Editing a nanobody against an IgE-binding protein from Pleosporales

The target is an IgE-binding protein from Pleosporales: MPTPSFTAHHHAASTAFRATQPPNPSIKLNVYILTSTLAIIPKPQTSSKMKTSVAFSALFANAMAQGYFGVMSARSASPVHLLPLEANGGHFFLSGENSAHCPSELGEEVCAAYPGNGTVLAGGEGTLSLGVVVPGGQQIYVAPDGALSYTQPHSVYKPEGSVVEGWSRTEGEALGQLSFSDGLVACPTVEGKPWQVYGQLPGLELSPDCLGFSAITVNTTGAVAWEY

The starting binder is a nanobody, numbered sequentially along its chain: QVQLQESGGGLVQAGGSLRLSCAASGNTSSIKTSGWYRQAPGKERELVAGIFSNGATEYADSVKGRFTISRDNAKNTVYLQMNSLKPEDTAVYYCAVSTRYLGLSEEYFDYWGQGTQVTVSS

The two are predicted to dock like this:
Amino acid sequence: MPTPSFTAHHHAASTAFRATQPPNPSIKLNVYILTSTLAIIPKPQTSSKMKTSVAFSALFANAMAQGYFGVMSARSASPVHLLPLEANGGHFFLSGENSAHCPSELGEEVCAAYPGNGTVLAGGEGTLSLGVVVPGGQQIYVAPDGALSYTQPHSVYKPEGSVVEGWSRTEGEALGQLSFSDGLVACPTVEGKPWQVYGQLPGLELSPDCLGFSAITVNTTGAVAWEY
Amino acid sequence: QVQLQESGGGLVQAGGSLRLSCAASGNTSSIKTSGWYRQAPGKERELVAGIFSNGATEYADSVKGRFTISRDNAKNTVYLQMNSLKPEDTAVYYCAVSTRYLGLSEEYFDYWGQGTQVTVSS
């Protein structure tokens, strides 16, 4: 039972990603999984009777190694080639707006760091989440009808039968790949509107108009939205 | 608030090479993705190459192996090295940039240059 066709409130007009403040500089990213624990207090000696062999900064390298990334579709010679994956309204679409939001009570200075100029993900080793900073995060799941979906802020609710596992991710030198067990497809909605993303599930039949695509990943240095 | 100026176009014989440059000015720190598009007479504008803020690149199949996109962040300039040029590469080439992290479809590019003509004679 396909439900690909809701939502079309968005203008196809490119309102996606209107220019907003840059949040995270992209720096040379030699991403580490971690941690060089160079223990190091090489000098000090204060009394050498205390040995301290601890490196402080290892902890911050972990944040960089969390593996934040955006996703772009690949399917040559099709309407769904080279489009960004965007989180919008609890679902995912190829292109179009995203529903990034920074609560105004956090203040202008905090929200300037989260301009919402893309959809960033994290994980891909079994489970998948949005790359956000809202407390509790937002988990990605495939709903029983196949719709690729995510939890609302401050909620763990998912429809009964939702699938949270089955994700894998490989990183290449420049680009990586994200996979879901039985594959990802994009399904047309209304003409001129973004196609909606579904995960294939055993026994679920999606519209024959849907197209499979490869999910190419592009690493980022961190979240660009407070929540989606 | 970003202005782009392409340069480096011109006439070249088939098999030759050209290097296009796209110099950005204005709020250049907001640029996250850059690309080159081209439009031949009577055809739609098409992506040639893109480069993301993390340095990853993507190319149209028709130019893969012959063209290379690169970036010099100190000069705020993106280059397109075009080798082994063919008459089919004749087009106006446009530089474009986006403040978004991803996506290479034309609609995500916020700022465009005016274009530079490349003509490849047989």

All structures here are computed, and every gain, loss or tie in binding is a prediction rather than a measurement.

1. Problem: What happens when the binder's CDR3 takes the edit G103S?

Solution: The mutant scores far below the parent sequence in predicted binding. G103 sits at the edge of contact with the target's M72, L82 and P84, and with serine there the binder finds no reliable docking position. Glycine takes little room and allows backbone angles that other residues resist, so the loop may need either property. G103 stays.

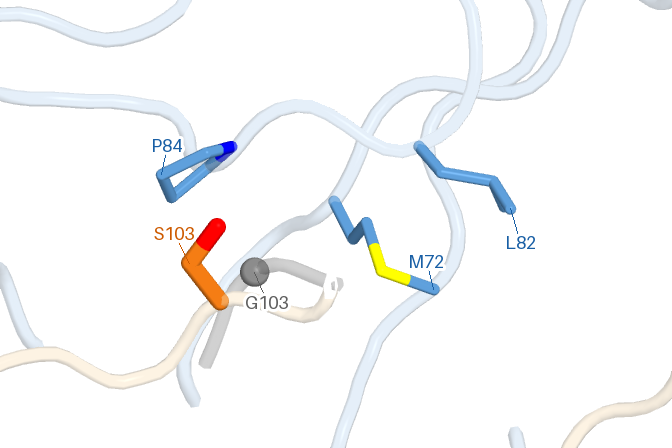
G103S laid onto the parent's pose, with the old side chain in gray, the new one in orange and the target's M72, L82 and P84 in blue. Here and below, any dashes link polar atoms that lie close in one sampled model; the text counts only contacts that most of the models share.

2. Problem: How does Y108V, further along CDR3, affect the complex?

Solution: Predicted binding is improved. Y108 rests against the target's P84 and S95 and hydrogen-bonds to the backbone of G96, while valine keeps only the P84 contact. The binder shifts, and its Y101 leaves the target's V224, settles against G70 and G118, and hydrogen-bonds to the backbone of T119. A compact hydrophobic side chain may be enough beside the proline ring while letting the loop seat differently. Y108V joins the parent sequence.

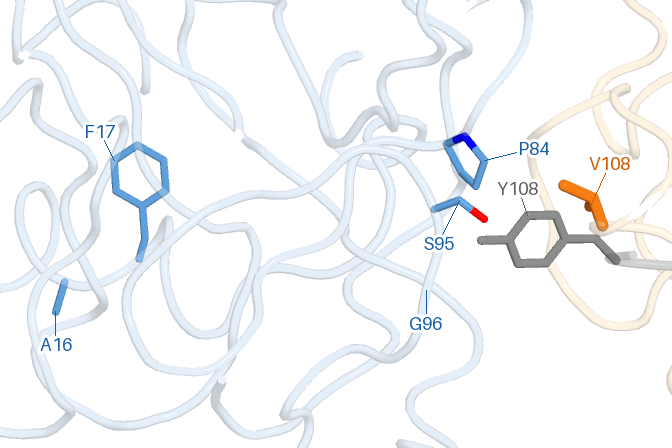
Y108V with the target's P84, S95 and G96, along with A16 and F17.

3. Problem: What do two tyrosines do, F52Y in CDR2 and S105Y in CDR3?

Solution: The predicted effect is strongly negative. In the parent, F52 lies against the target's hydrophobic M72 and V218, and S105 makes a backbone-to-backbone hydrogen bond with the target's L82. The mutant has no dependable placement. One edit adds a hydroxyl at a greasy contact and the other adds bulk beside a target strand, but this mutant cannot separate their effects. Neither is kept.

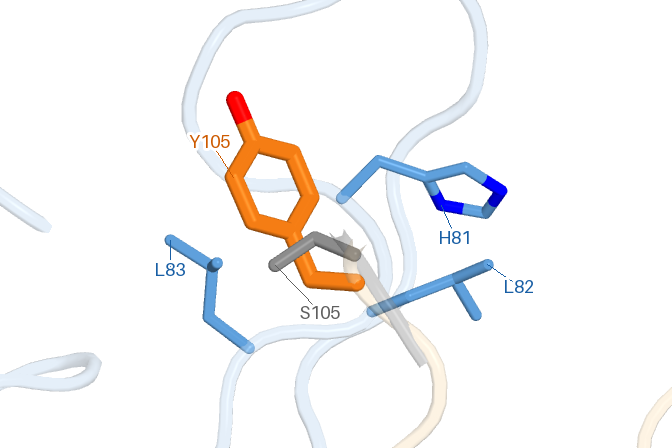
S105Y laid onto the parent's pose, next to the target's H81, L82 and L83.

4. Problem: How does the binder respond to glutamate in CDR3, through G103E?

Solution: This edit is predicted to destabilize the complex severely. The glycine's faint contacts with the target's M72, L82 and P84 give way to a model with no trustworthy pose. Glutamate brings charge to a nonpolar spot, but small, neutral serine fares badly too, so the likelier lesson is that this position wants no side chain. The glycine remains.

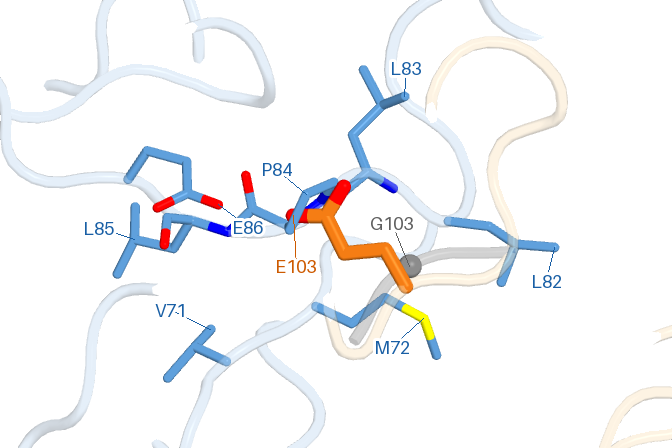
G103E laid onto the parent's pose, among target residues including M72, L82, P84 and E86.

5. Problem: What about glutamate one position along, L104E?

Solution: Predicted binding is sharply reduced. The binder's L104 holds the target's L82 in two ways, by a hydrogen bond between backbones and by side-chain packing. With glutamate, no convincing complex emerges. The backbone could in principle still bond, which suggests that the trouble is a charged group replacing a leucine-against-leucine contact. The edit is dropped.

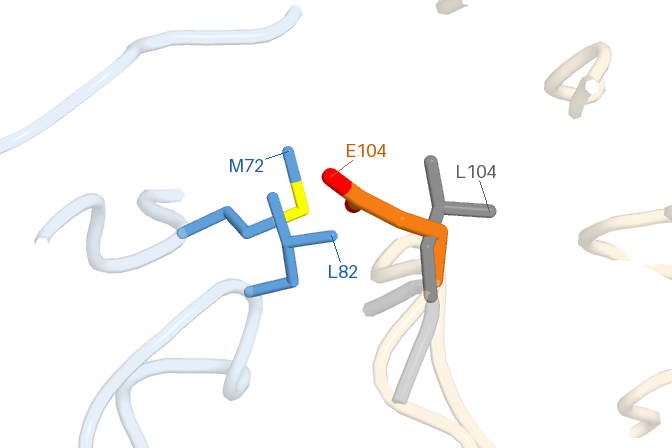
L104E laid onto the parent's pose, beside the target's M72 and L82.

6. Problem: What follows from pairing N54Y in CDR2 with Y101F in CDR3?

Solution: The pair is predicted to diminish binding greatly. N54 only brushes the target's A174, V218 and N219, whereas Y101 lies against G70, G118, V120 and T220 and hydrogen-bonds to the backbone of T119. The mutant docks in another way, with Y54 just reaching the target's M72 and F101 just reaching P84. Added bulk at 54, the changed ring at 101 or both could be responsible. The parent sequence is unchanged.

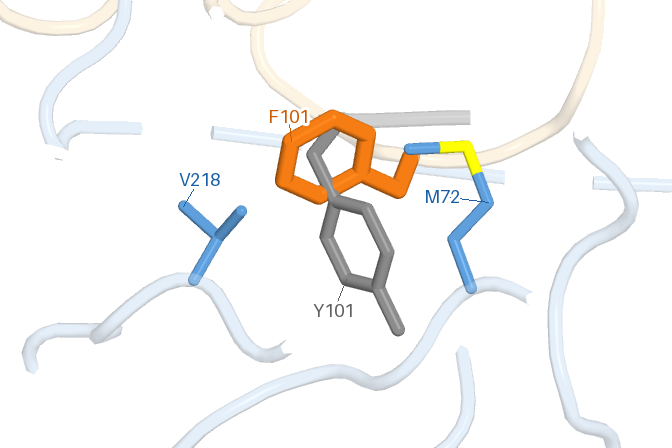
Y101F with the old binder laid onto the new pose, shown with the target's M72 and V218.

7. Problem: How does arginine fare in CDR3, with L102R?

Solution: The mutant falls far below the parent sequence in predicted binding. L102 nestles against the target's G70, V71, M72 and V218, a nonpolar patch formed by strands. With arginine, the binder cannot be placed with confidence. A long, charged side chain probably has no good way to give up its water and fit that surface. L102 is retained.

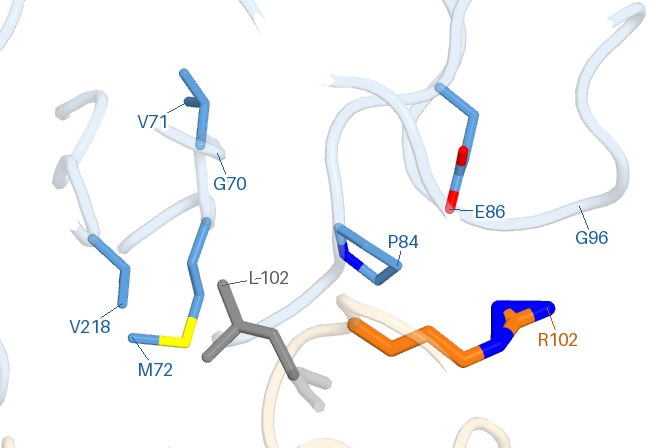
L102R with target residues including G70, V71, M72 and V218.

8. Problem: What does S105Y do by itself?

Solution: Alone, it has a large negative effect on predicted binding. The tyrosine lies against the target's L83, P84 and S95, but the serine's backbone hydrogen bond to L82 is gone. The binder shifts, and its V108 comes off the target's P84. The ring seems to win its contacts at the expense of more useful ones. This edit could therefore explain the third mutant's result, leaving the effect of F52Y unknown. S105 stays.

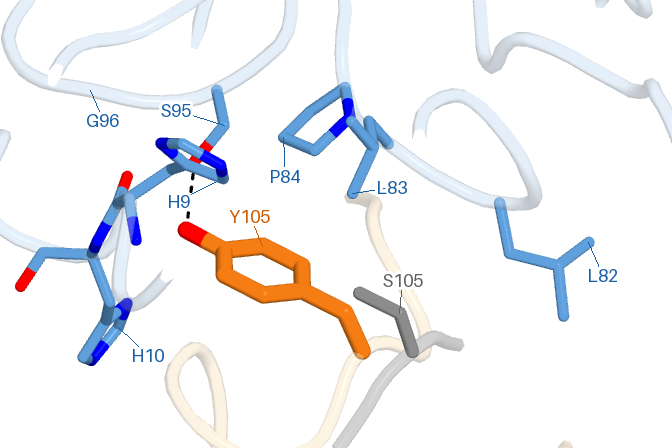
S105Y with target residues including L82, L83, P84 and S95.

9. Problem: What comes of editing two CDR3 neighbors, L104G and S105I?

Solution: Together they are predicted to destabilize the complex greatly. Both original residues hydrogen-bond through their backbones to the target's L82, and L104 also presses its side chain against it. The mutant yields no reliable pose. Glycine removes that side chain and loosens the loop, while branched isoleucine may crowd the strand, and their shares of the loss are unknown. Both are discarded.

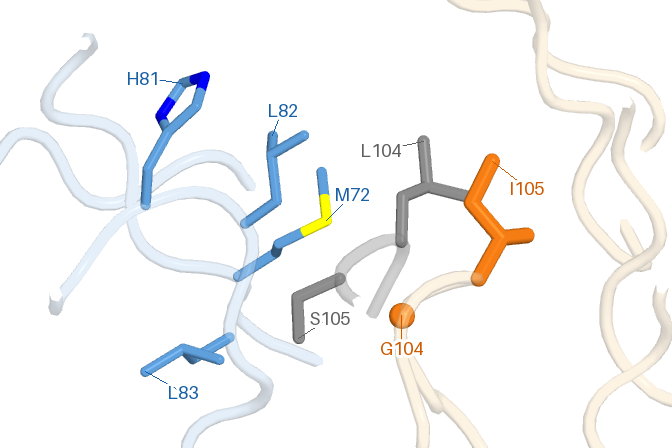
L104G and S105I laid onto the parent's pose, with the target's M72, H81, L82 and L83.

10. Problem: How does a positive charge compare at position 104, with L104R?

Solution: Predicted binding is heavily reduced. The leucine's packing and backbone bond with the target's L82 give way to a binder with no settled placement. Since glutamate and arginine have similar effects, the sign of the charge seems not to matter, and the site probably wants a hydrophobic partner. The parent sequence keeps L104.

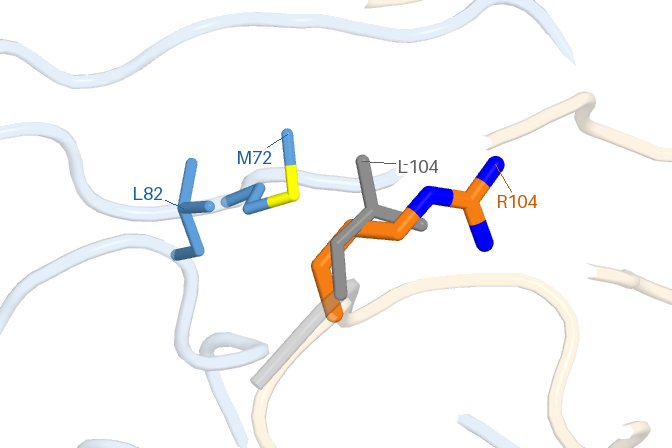
L104R beside the target's M72 and L82.

11. Problem: What is the effect of L102P combined with L104F in CDR3?

Solution: The predicted effect is negative, though milder than for the charged edits at these positions. P102 keeps the leucine's contacts with the target's G70, V71 and V218 but loses M72. F104 preserves the packing and backbone bond with L82 and reaches M72 itself. Elsewhere, the binder's S105 gains contact with the target's L83, while its Y101 loses G70, G118 and the hydrogen bond to T119. Nonpolar replacements appear to preserve docking, but their shapes may fit less well. The pair is not carried forward.

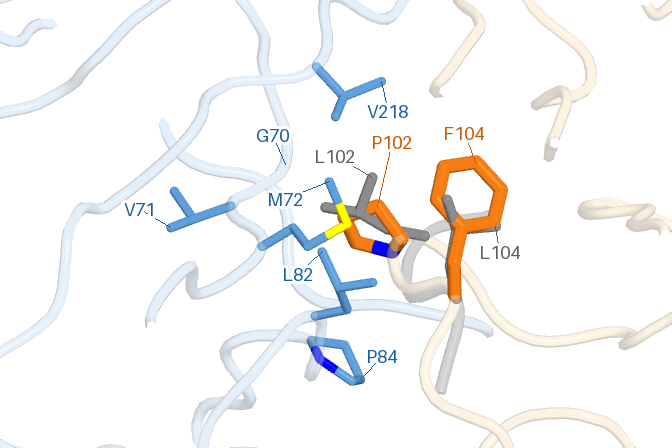
L102P and L104F with the target's G70, V71, M72, L82, P84 and V218.

12. Problem: What does E58L, in CDR2, do to the complex?

Solution: It is predicted to boost binding. E58 grazes the target's L175, and leucine grazes M72 and L82 as well. These contacts are too light to explain much, though removing a charge from the rim of a hydrophobic patch may help. The binder shifts, bringing its S105 against the target's L83, while its Y101 gives up G70, G118 and the T119 hydrogen bond. The previous mutant loses the same contacts with the opposite outcome, so they seem a poor guide. E58L enters the parent sequence.

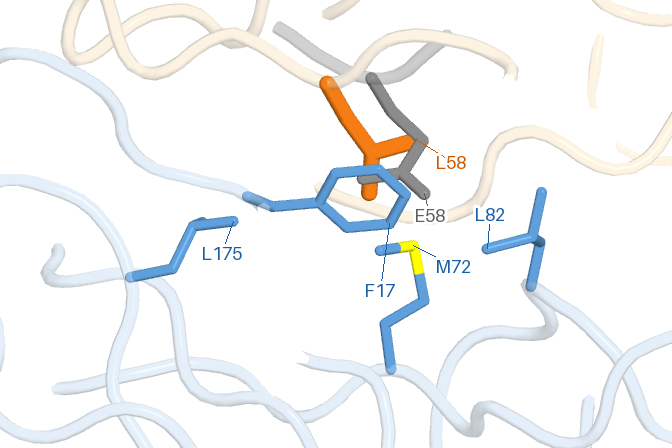
E58L with the target's M72, L82, L175 and F17.

13. Problem: How does L102P behave alone in the updated parent sequence?

Solution: Predicted binding is essentially unchanged. Proline touches the target's G70, V71 and V218, just as leucine does in this parent. The pose moves, and the binder's Y101 picks up G70 and V218, with a hydrogen bond to the V218 backbone. The patch apparently accepts either nonpolar residue. That hints at L104F as the cost in the eleventh mutant, although the parents differ. Leucine stays at 102.

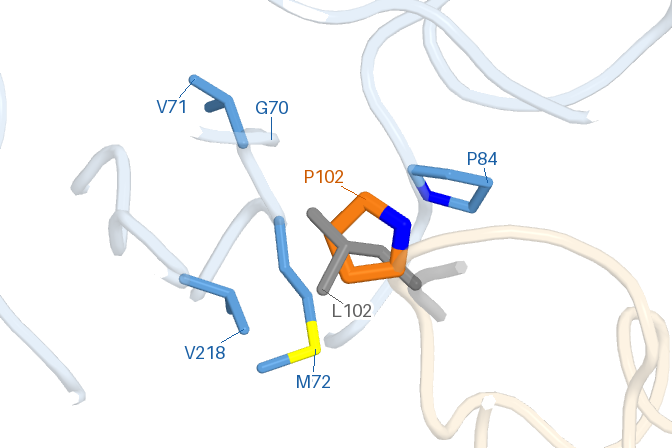
L102P with the target's G70, V71, M72, P84 and V218.

14. Problem: What results from K32R in CDR1 together with Y101L in CDR3?

Solution: The mutant scores above the parent sequence in predicted binding. At 32, lysine and arginine alike only skim the target's N117. L101 keeps the tyrosine's backbone hydrogen bond with N117 and its contact with V224, and as the pose shifts it trades packing on N117 for G118 and T220. Leucine may fit between these target loops more snugly, but neither edit is tested alone, so neither can take the credit. Both are kept.

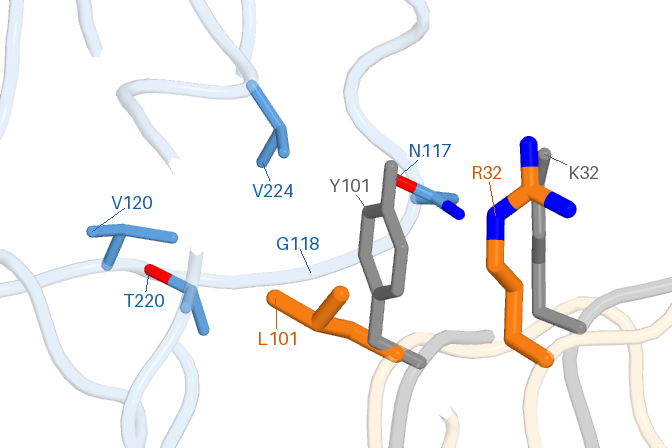
Y101L and K32R with the target's N117, G118, V120, T220 and V224.

The best design carries K32R, E58L, Y101L and Y108V, and its predicted binding is far better than the starting nanobody's, with a confidently modelled interface: QVQLQESGGGLVQAGGSLRLSCAASGNTSSIRTSGWYRQAPGKERELVAGIFSNGATLYADSVKGRFTISRDNAKNTVYLQMNSLKPEDTAVYYCAVSTRLLGLSEEVFDYWGQGTQVTVSS

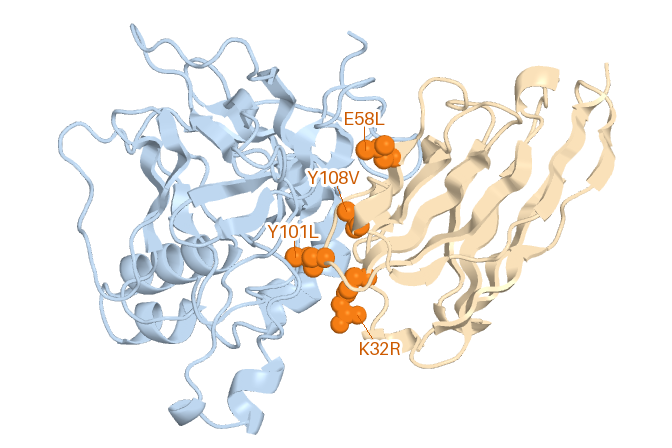
The whole final complex, with the target in pale blue, the binder in pale orange and the side chains that differ from the start as orange spheres.

For this target, the predictions favor a nonpolar center ringed by hydrogen bonds. The binder's F52 and L102 cover the target's M72 and V218, with proline tolerated at 102. Binder position 103 is best left as glycine. Leucine at 104 and a small serine at 105 let the binder's backbone bond to the target's L82, while their side chains meet L82 and L83.

Around that center, the models favor a compact valine at binder position 108 against the target's P84, and leucine over glutamate at 58. Leucine at 101, tested together with R32, suits the target's G118, T220 and V224. Several unedited binder residues complete the modelled rim: N54 bonds to the target's A174 and N219, A56 rests on A174 and L175, T99 bonds to N117, R100 forms a salt bridge with E86, and E107 bonds to S95.

The predictions argue against a side chain at binder position 103, charge at 102 or 104, and a bulky ring at 105. They also disfavor the pairs N54Y with Y101F, L104G with S105I, and L102P with L104F.